Client: The target is a DUF2922 domain-containing protein from Pectinatus: MAATKKLQMVFALEDGKKLTYSLSNPKDGITKAEVEAAMNSMITNNIVSKNGVAASTIAEAYVRTTENVELA

The starting nanobody, numbered sequentially like the target, is: QVQLQESGGGSVQAGGSLRLSCVASGSTDNIVEMDWYRQAPGKQRELVAGIFSIGYLYYGDFVKGRFTISRDNAKNTVYLQMDSLKPEDTAVYYCAANVLLPSGALEKYWGHGTQVTVSS

A model of the two together, with the target as the first chain:
């Protein structure tokens, strides 16, 4: 029975609001260090924004795993 | 410690296509991002597309679906497929890589660039 994985990258915007980017099927063995490096690069390159408000910091990052278990 | 080698540039007519390649060699285990930049004469270098080791990819606004970044992890190679080329795409295209150091800092490496020329 296969589980579904999504990487959740949560950014804090300059106005204090949060914005989440999701990546489906993240690689096995993904590390905090490489995820944070990617998120910091996204902030530095100004590619994360909403309504003209840019991301300023990482709020959190995690892998969400979802599995449907069939009932007996 | 990372060397980047671009290839695939050249001259094409407007509406044509080119595929750029960038091969990374050396200490490549900690590359966390590879990007394409371009620089036209008299202009600042601008981000075209990027791909992260985590699998996320992104494009500059001007791309408008005309370019596609992809990678072959087995060969440490990143590609830029450029379709529907316009004269304004004429530039030197540079590959860049961000390497995560043991300290947690990022170190950026650049290729030498490959010329793309699009004739009207």
């Amino acid at each position: 029975m296969a589980a579904t994985k999504k990487l959740q990258m949560v950014f804090a915007l300059e106005d204090g609001k949060k914005l989440t980017y999701s990546l489906s099927n993240p690689k096995d063995g993904i590390t905090k260090a490489e995820v944070e490096a990617a998120m910091n690069s996204m902030i530095t390159n100004n590619i994360v924004s909403k309504n003209g408000v840019a991301a300023s910091t990482i709020a959190e990052a995690y892998v969400r795993t979802t599995e449907n278990v069939e009932l007996a | 410690q990372v060397q980047l080698q671009e290839s695939g540039g050249g001259s094409v007519q407007a509406g044509g296509s080119l595929r750029l390649s960038c091969v990374a060699s050396g200490s490549t285990d900690n590359i966390v991002e590879m990007d394409w930049y371009r620089q036209a004469p008299g202009k600042q270098r601008e981000l075209v597309a990027g791909i992260f080791s985590i699998g996320y990819l992104y494009y500059g606004d001007f791309v408008k679906g005309r370019f596609t970044i992809s990678r072959d992890n087995a060969k440490n190679t990143v590609y830029l497929q450029m379709d529907s080329l316009k004269p304004e795409d004429t530039a030197v295209y540079y590959c860049a890589a961000n390497v995560l150091l043991p300290s947690g800092a990022l170190e950026k490496y650049w290729g030498h660039g490959t010329q793309v020329t699009v004739s009207s």

Consultant: Every structure and binding verdict here is a computed prediction, not a measurement.

Client: The binder's V32 rests on target A37, which L106 only grazes, and I54 contacts target I30, E34, V35 and A38. What's V32N+I54F+L106I likely to do to binding?

Consultant: Likely enhance it, so this becomes the baseline. N32 hydrogen-bonds to the target's E34 backbone, I106 settles against A37, and F54 reaches into a hydrophobic patch including L7, M9 and L23. The binder's S53 loses its hydrogen bond to target E34. Any of the three swaps could be responsible for the gain.

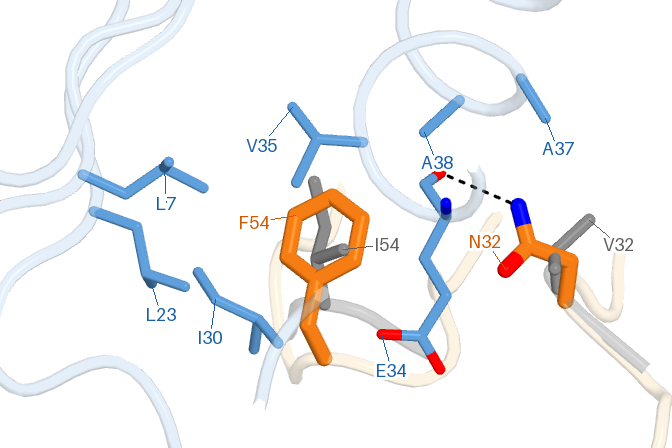
I54F and V32N near target L7, L23, E34 and A37, with old side chains gray, new ones orange and target residues blue. Dashes in these pictures mark polar contacts in a single prediction; a bond that most other predictions lack is treated as absent in the text.

Client: The binder's F52 lies against target A38, S41 and M42, F54 occupies that patch, and N98 brushes target S41. Does F52K+F54Y+N98R improve complementarity?

Consultant: No, predicted binding worsens sharply, and no reliable pose emerges. A charge and a hydroxyl on largely nonpolar surfaces may be costly.

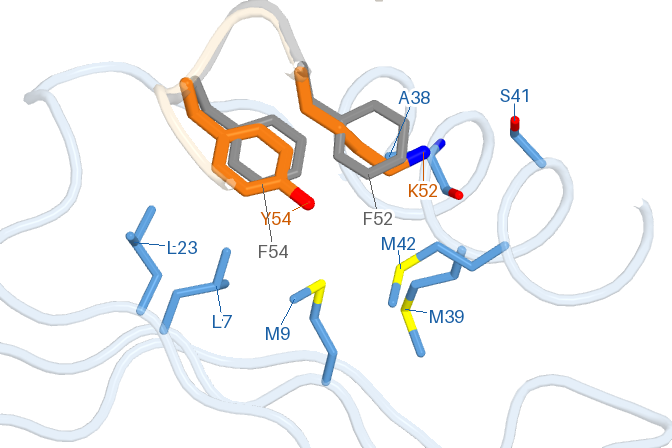
F54Y and F52K laid onto the earlier pose, near target L7, M9, A38 and M42.

Client: The binder's N32 bonds to the target's E34 backbone, and L100 contacts target A33 and E34. Is binding lower or higher after N32R+L100M?

Consultant: Lower, by prediction. R32 hardly reaches target E34, forming no salt bridge, and M100 keeps only A33. Losing the backbone hydrogen bond may matter, even though binder S53 regains its bond to target E34.

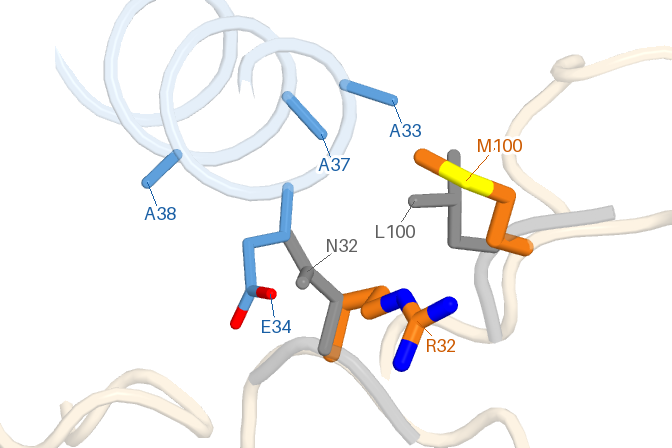
L100M and N32R near target A33, E34 and A37.

Client: The binder's Y58 leans on target I47. If it carried Y58F, would binding get stronger?

Consultant: Yes, it should get stronger, and F58 joins the baseline. The ring still meets target I47, so the contacts don't explain the gain. Perhaps a side chain without a hydroxyl better suits that nonpolar neighbor.

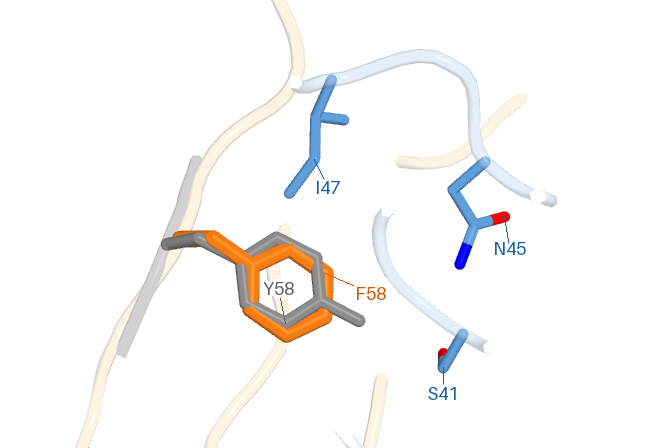
Y58F near target S41, N45 and I47.

Client: The binder's Y56 spans target M9, Y21, L23 and M42, while L100 sits on A33 and E34. Does Y56V+L100F bind less or more avidly than the baseline?

Consultant: Far less avidly, the prediction says, with no dependable pose. Valine is probably too short to cover the tyrosine's surface, although the bulkier F100 could contribute.

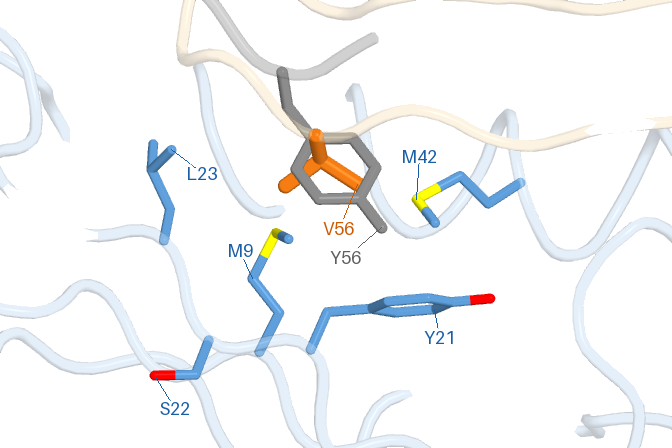
Y56V near target M9, Y21, L23 and M42.

Client: The binder's F52 covers target A38, S41 and M42, and F58 touches I47. Would you expect F52L+F58M to help engagement?

Consultant: No, it should hinder it badly. M58 keeps target I47 and adds M42, but L52 retains only A38. The lost aromatic coverage of the target helix is the likelier cause.

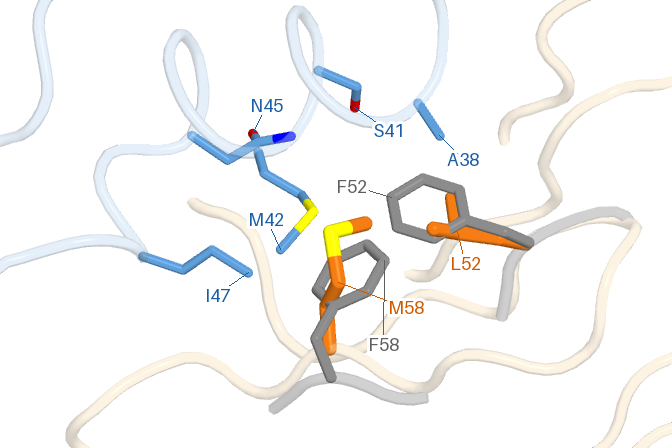
F52L and F58M near target A38, S41, M42 and I47.

Client: The binder's S53 skims target E34, and F54 sits in the hydrophobic patch. What's S53D+F54Y likely to do?

Consultant: Likely diminish binding greatly. D53 forms a salt bridge with target K27 but also sits near the negatively charged E34. Y54 loses target M9 and gains K27. Repulsion, a poorly accommodated hydroxyl or both may outweigh the bridge.

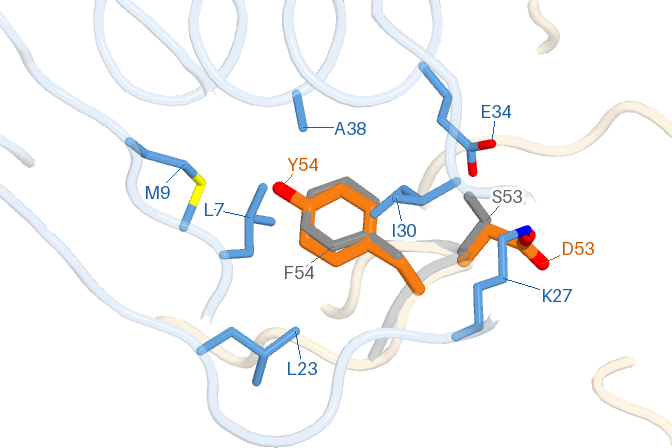
F54Y and S53D near target L7, M9, K27 and E34.

Client: The binder's E33 hydrogen-bonds to target S41, Y56 covers M9, Y21, L23 and M42, and F58 meets I47. Does E33S+Y56N+F58L improve the fit?

Consultant: No, predicted binding is much worse, and the pose is too uncertain to read. Shrinking three contacting side chains, two of them aromatic, plausibly removes too much interface.

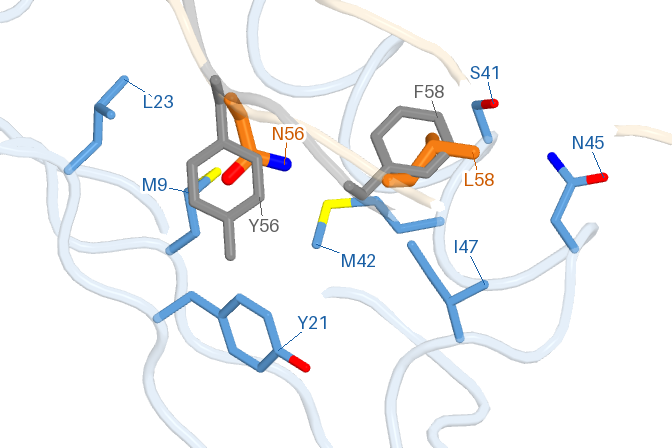
Y56N and F58L near target M9, Y21, M42 and I47.

Client: The binder's F54 touches target L7, M9, L23, I30, V35 and A38, and L100 touches A33 and E34. Is binding lower or higher after F54W+L100I?

Consultant: Much lower, as modelled. W54 trades target L7 and M9 for K27 and E34, suggesting it is too large to fit as deeply. I100 shifts from target A33 to A37, and binder F52 loses target S41.

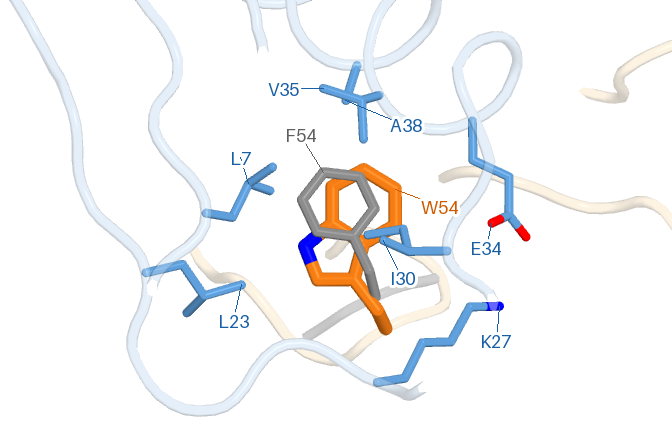
F54W near target L7, L23, K27 and E34.

Client: With binder F54 still in that patch and F58 on target I47, would F54I+F58M make binding stronger?

Consultant: Yes, it is predicted to, and this is the new baseline. The restored I54 touches only target E34, while M58 spreads across M42, N45 and I47. That flexible reach may drive the gain, though the pair isn't separated. Filling the patch from position 54 appears optional, and the earlier F52L+F58M loss points more toward F52L.

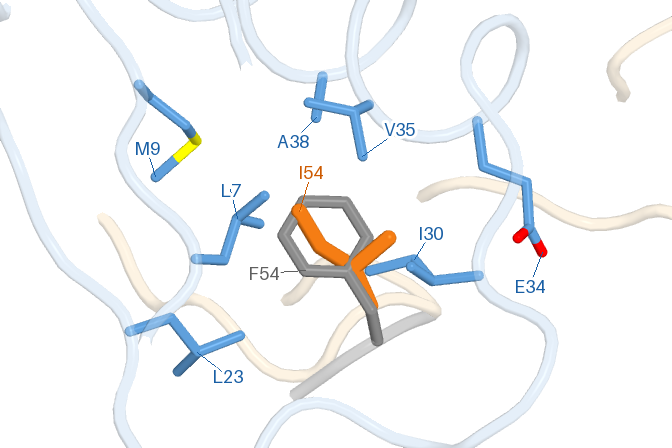
F54I near target L7, M9, I30 and E34.

Client: The binder's F52 and Y56 both contact target M42 and nearby residues, while Y59 just grazes I47. Does F52L+Y56E+Y59L bind less or more avidly?

Consultant: Much less avidly, by prediction, and no credible pose is found. Removing both rings and putting an acid by the target's methionines probably undermines the hydrophobic core.

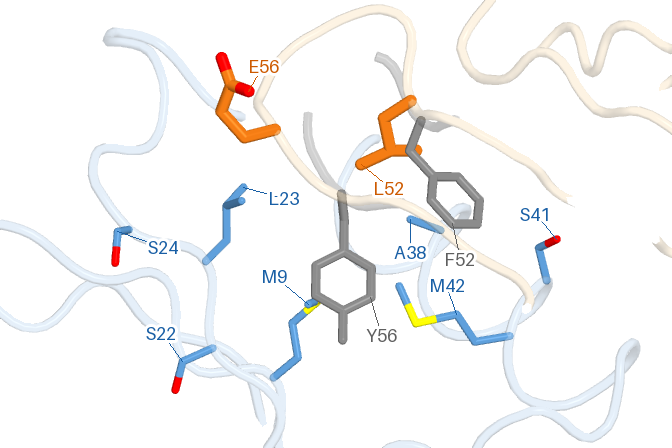
Y56E and F52L laid onto the earlier pose, near target M9, L23, A38 and M42.

Client: The binder's I54 contacts only target E34. Would you expect I54M to help?

Consultant: No, predicted engagement seems about the same, so I54 stays. M54 reaches target L7 and M9 instead, again suggesting that touching this patch brings little by itself.

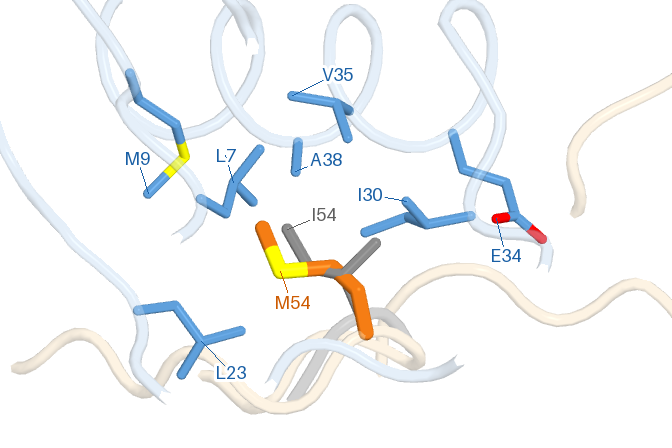
I54M near target L7, M9 and E34.

Client: The binder's F52 rests on target A38, S41 and M42, and Y59 is at the fringe of I47. What's F52N+Y59L likely to do?

Consultant: Likely weaken binding severely. N52 keeps only target A38, and L59 makes no stable contact. Binder N32 also loses its backbone bond, Y56 loses target L23, and M58 loses target N45. The F52 ring may help hold the wider interface in place.

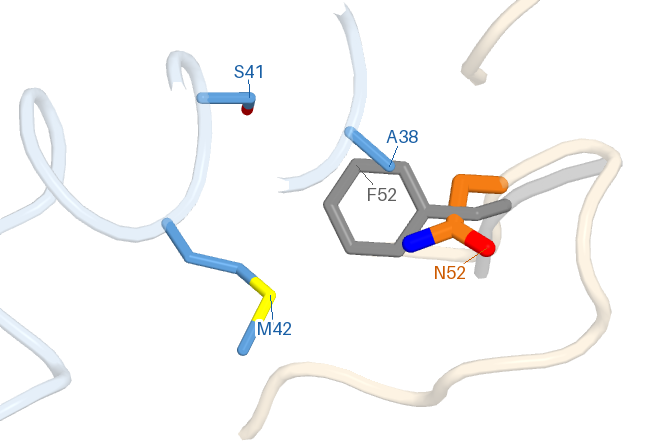
F52N near target A38, S41 and M42.

Client: The binder's I54 meets target E34, G55 brushes L23, and Y56 spans M9, Y21, L23 and M42. Does I54M+G55V+Y56D improve complementarity?

Consultant: No, modelled binding worsens and the pose changes. M54 has no lasting contact, V55 meets target A38, and D56 makes a salt bridge and a backbone hydrogen bond with target K27. Since I54M alone is neutral, the lost tyrosine or the less flexible valine is the likelier cause.

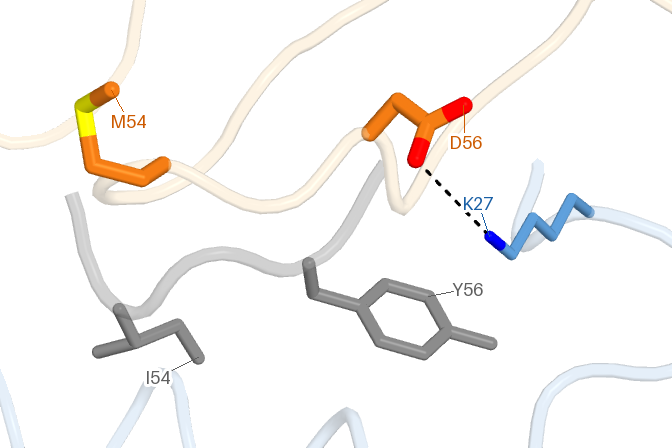
Y56D and I54M near target K27, with the old binder laid onto the new pose.

Client: The binder's N32 bonds to the target's E34 backbone, and E33 to target S41. Is binding lower or higher after N32D+E33A?

Consultant: Predicted to be lower. D32 bonds to the target's A38 backbone instead but brings negative charge close to E34, and binder A33 has no steady partner. Both the repulsion and the missing bond to target S41 could hurt.

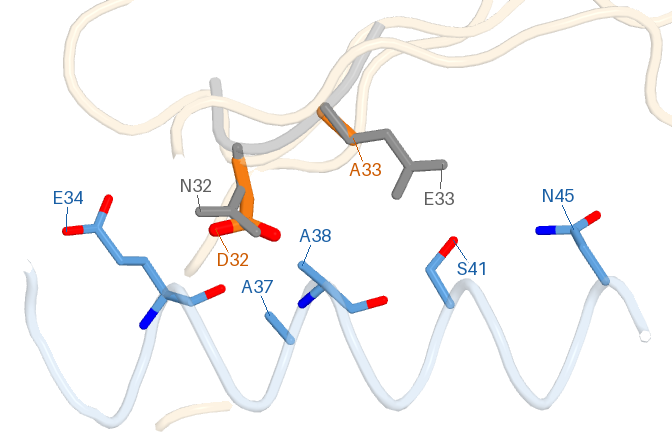
N32D and E33A near target E34, A38 and S41.

Client: The binder's E33 bonds to target S41, which N98 barely reaches, and Y56 lies across M9, Y21, L23 and M42. Would E33Y+Y56F+N98T make binding stronger?

Consultant: No, it should weaken greatly. Y33 lies against target N45 and I47, T98 hydrogen-bonds to N45, and F56 exchanges L23 for S22. The binder's framework residues Y37 and L47 lose target N45, and N32 switches its bond from target E34 to S41. The new contacts may displace better ones, but no single swap can be blamed.

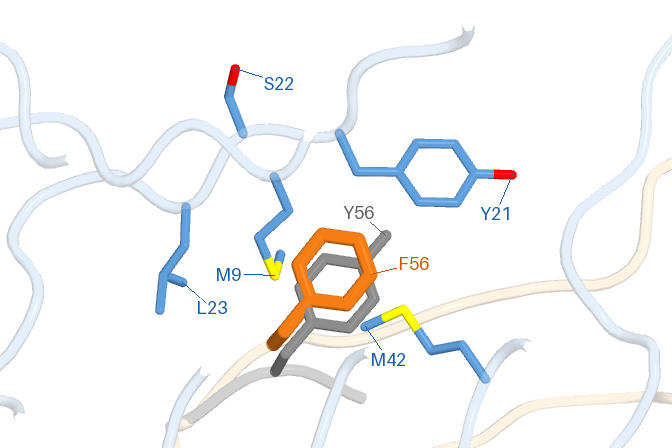
Y56F near target M9, Y21, S22, L23 and M42.

Client: Which design is best overall?

Consultant: The baseline reached with F54I+F58M, which is V32N+Y58M+L106I relative to the start. It is predicted to bind far better than the starting design, with a confidently modelled interface: QVQLQESGGGSVQAGGSLRLSCVASGSTDNINEMDWYRQAPGKQRELVAGIFSIGYLMYGDFVKGRFTISRDNAKNTVYLQMDSLKPEDTAVYYCAANVLLPSGAIEKYWGHGTQVTVSS

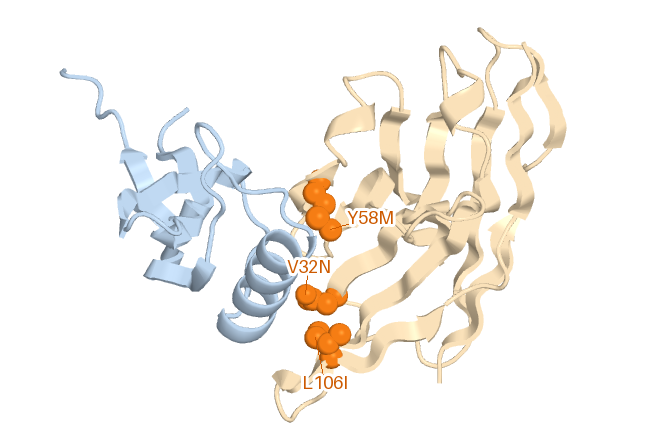
The final complex, with the target pale blue, the binder pale orange and side chains that differ from the start as orange spheres.

Client: What does this target want from a binder?

Consultant: The predictions favor a hydrophobic core from CDR2: F52 against the target helix at A38, S41 and M42, and Y56 bridging M42 to the strand residues M9, Y21 and L23. Every design replacing either fares worse, though always alongside other swaps. Binder position 58 favors a nonpolar side chain by target I47, with methionine also reaching M42 and N45. Position 54 accommodates isoleucine, methionine or phenylalanine.

Around that core, they favor hydrogen bonds from binder N32 to the target's E34 backbone, E33 to target S41, and Y37 to target N45, with L100 resting on target A33 and E34. They argue against small or charged replacements for the two core rings, tyrosine or tryptophan at 54, and acids near target E34. Salt bridges to target K27 do not appear to compensate.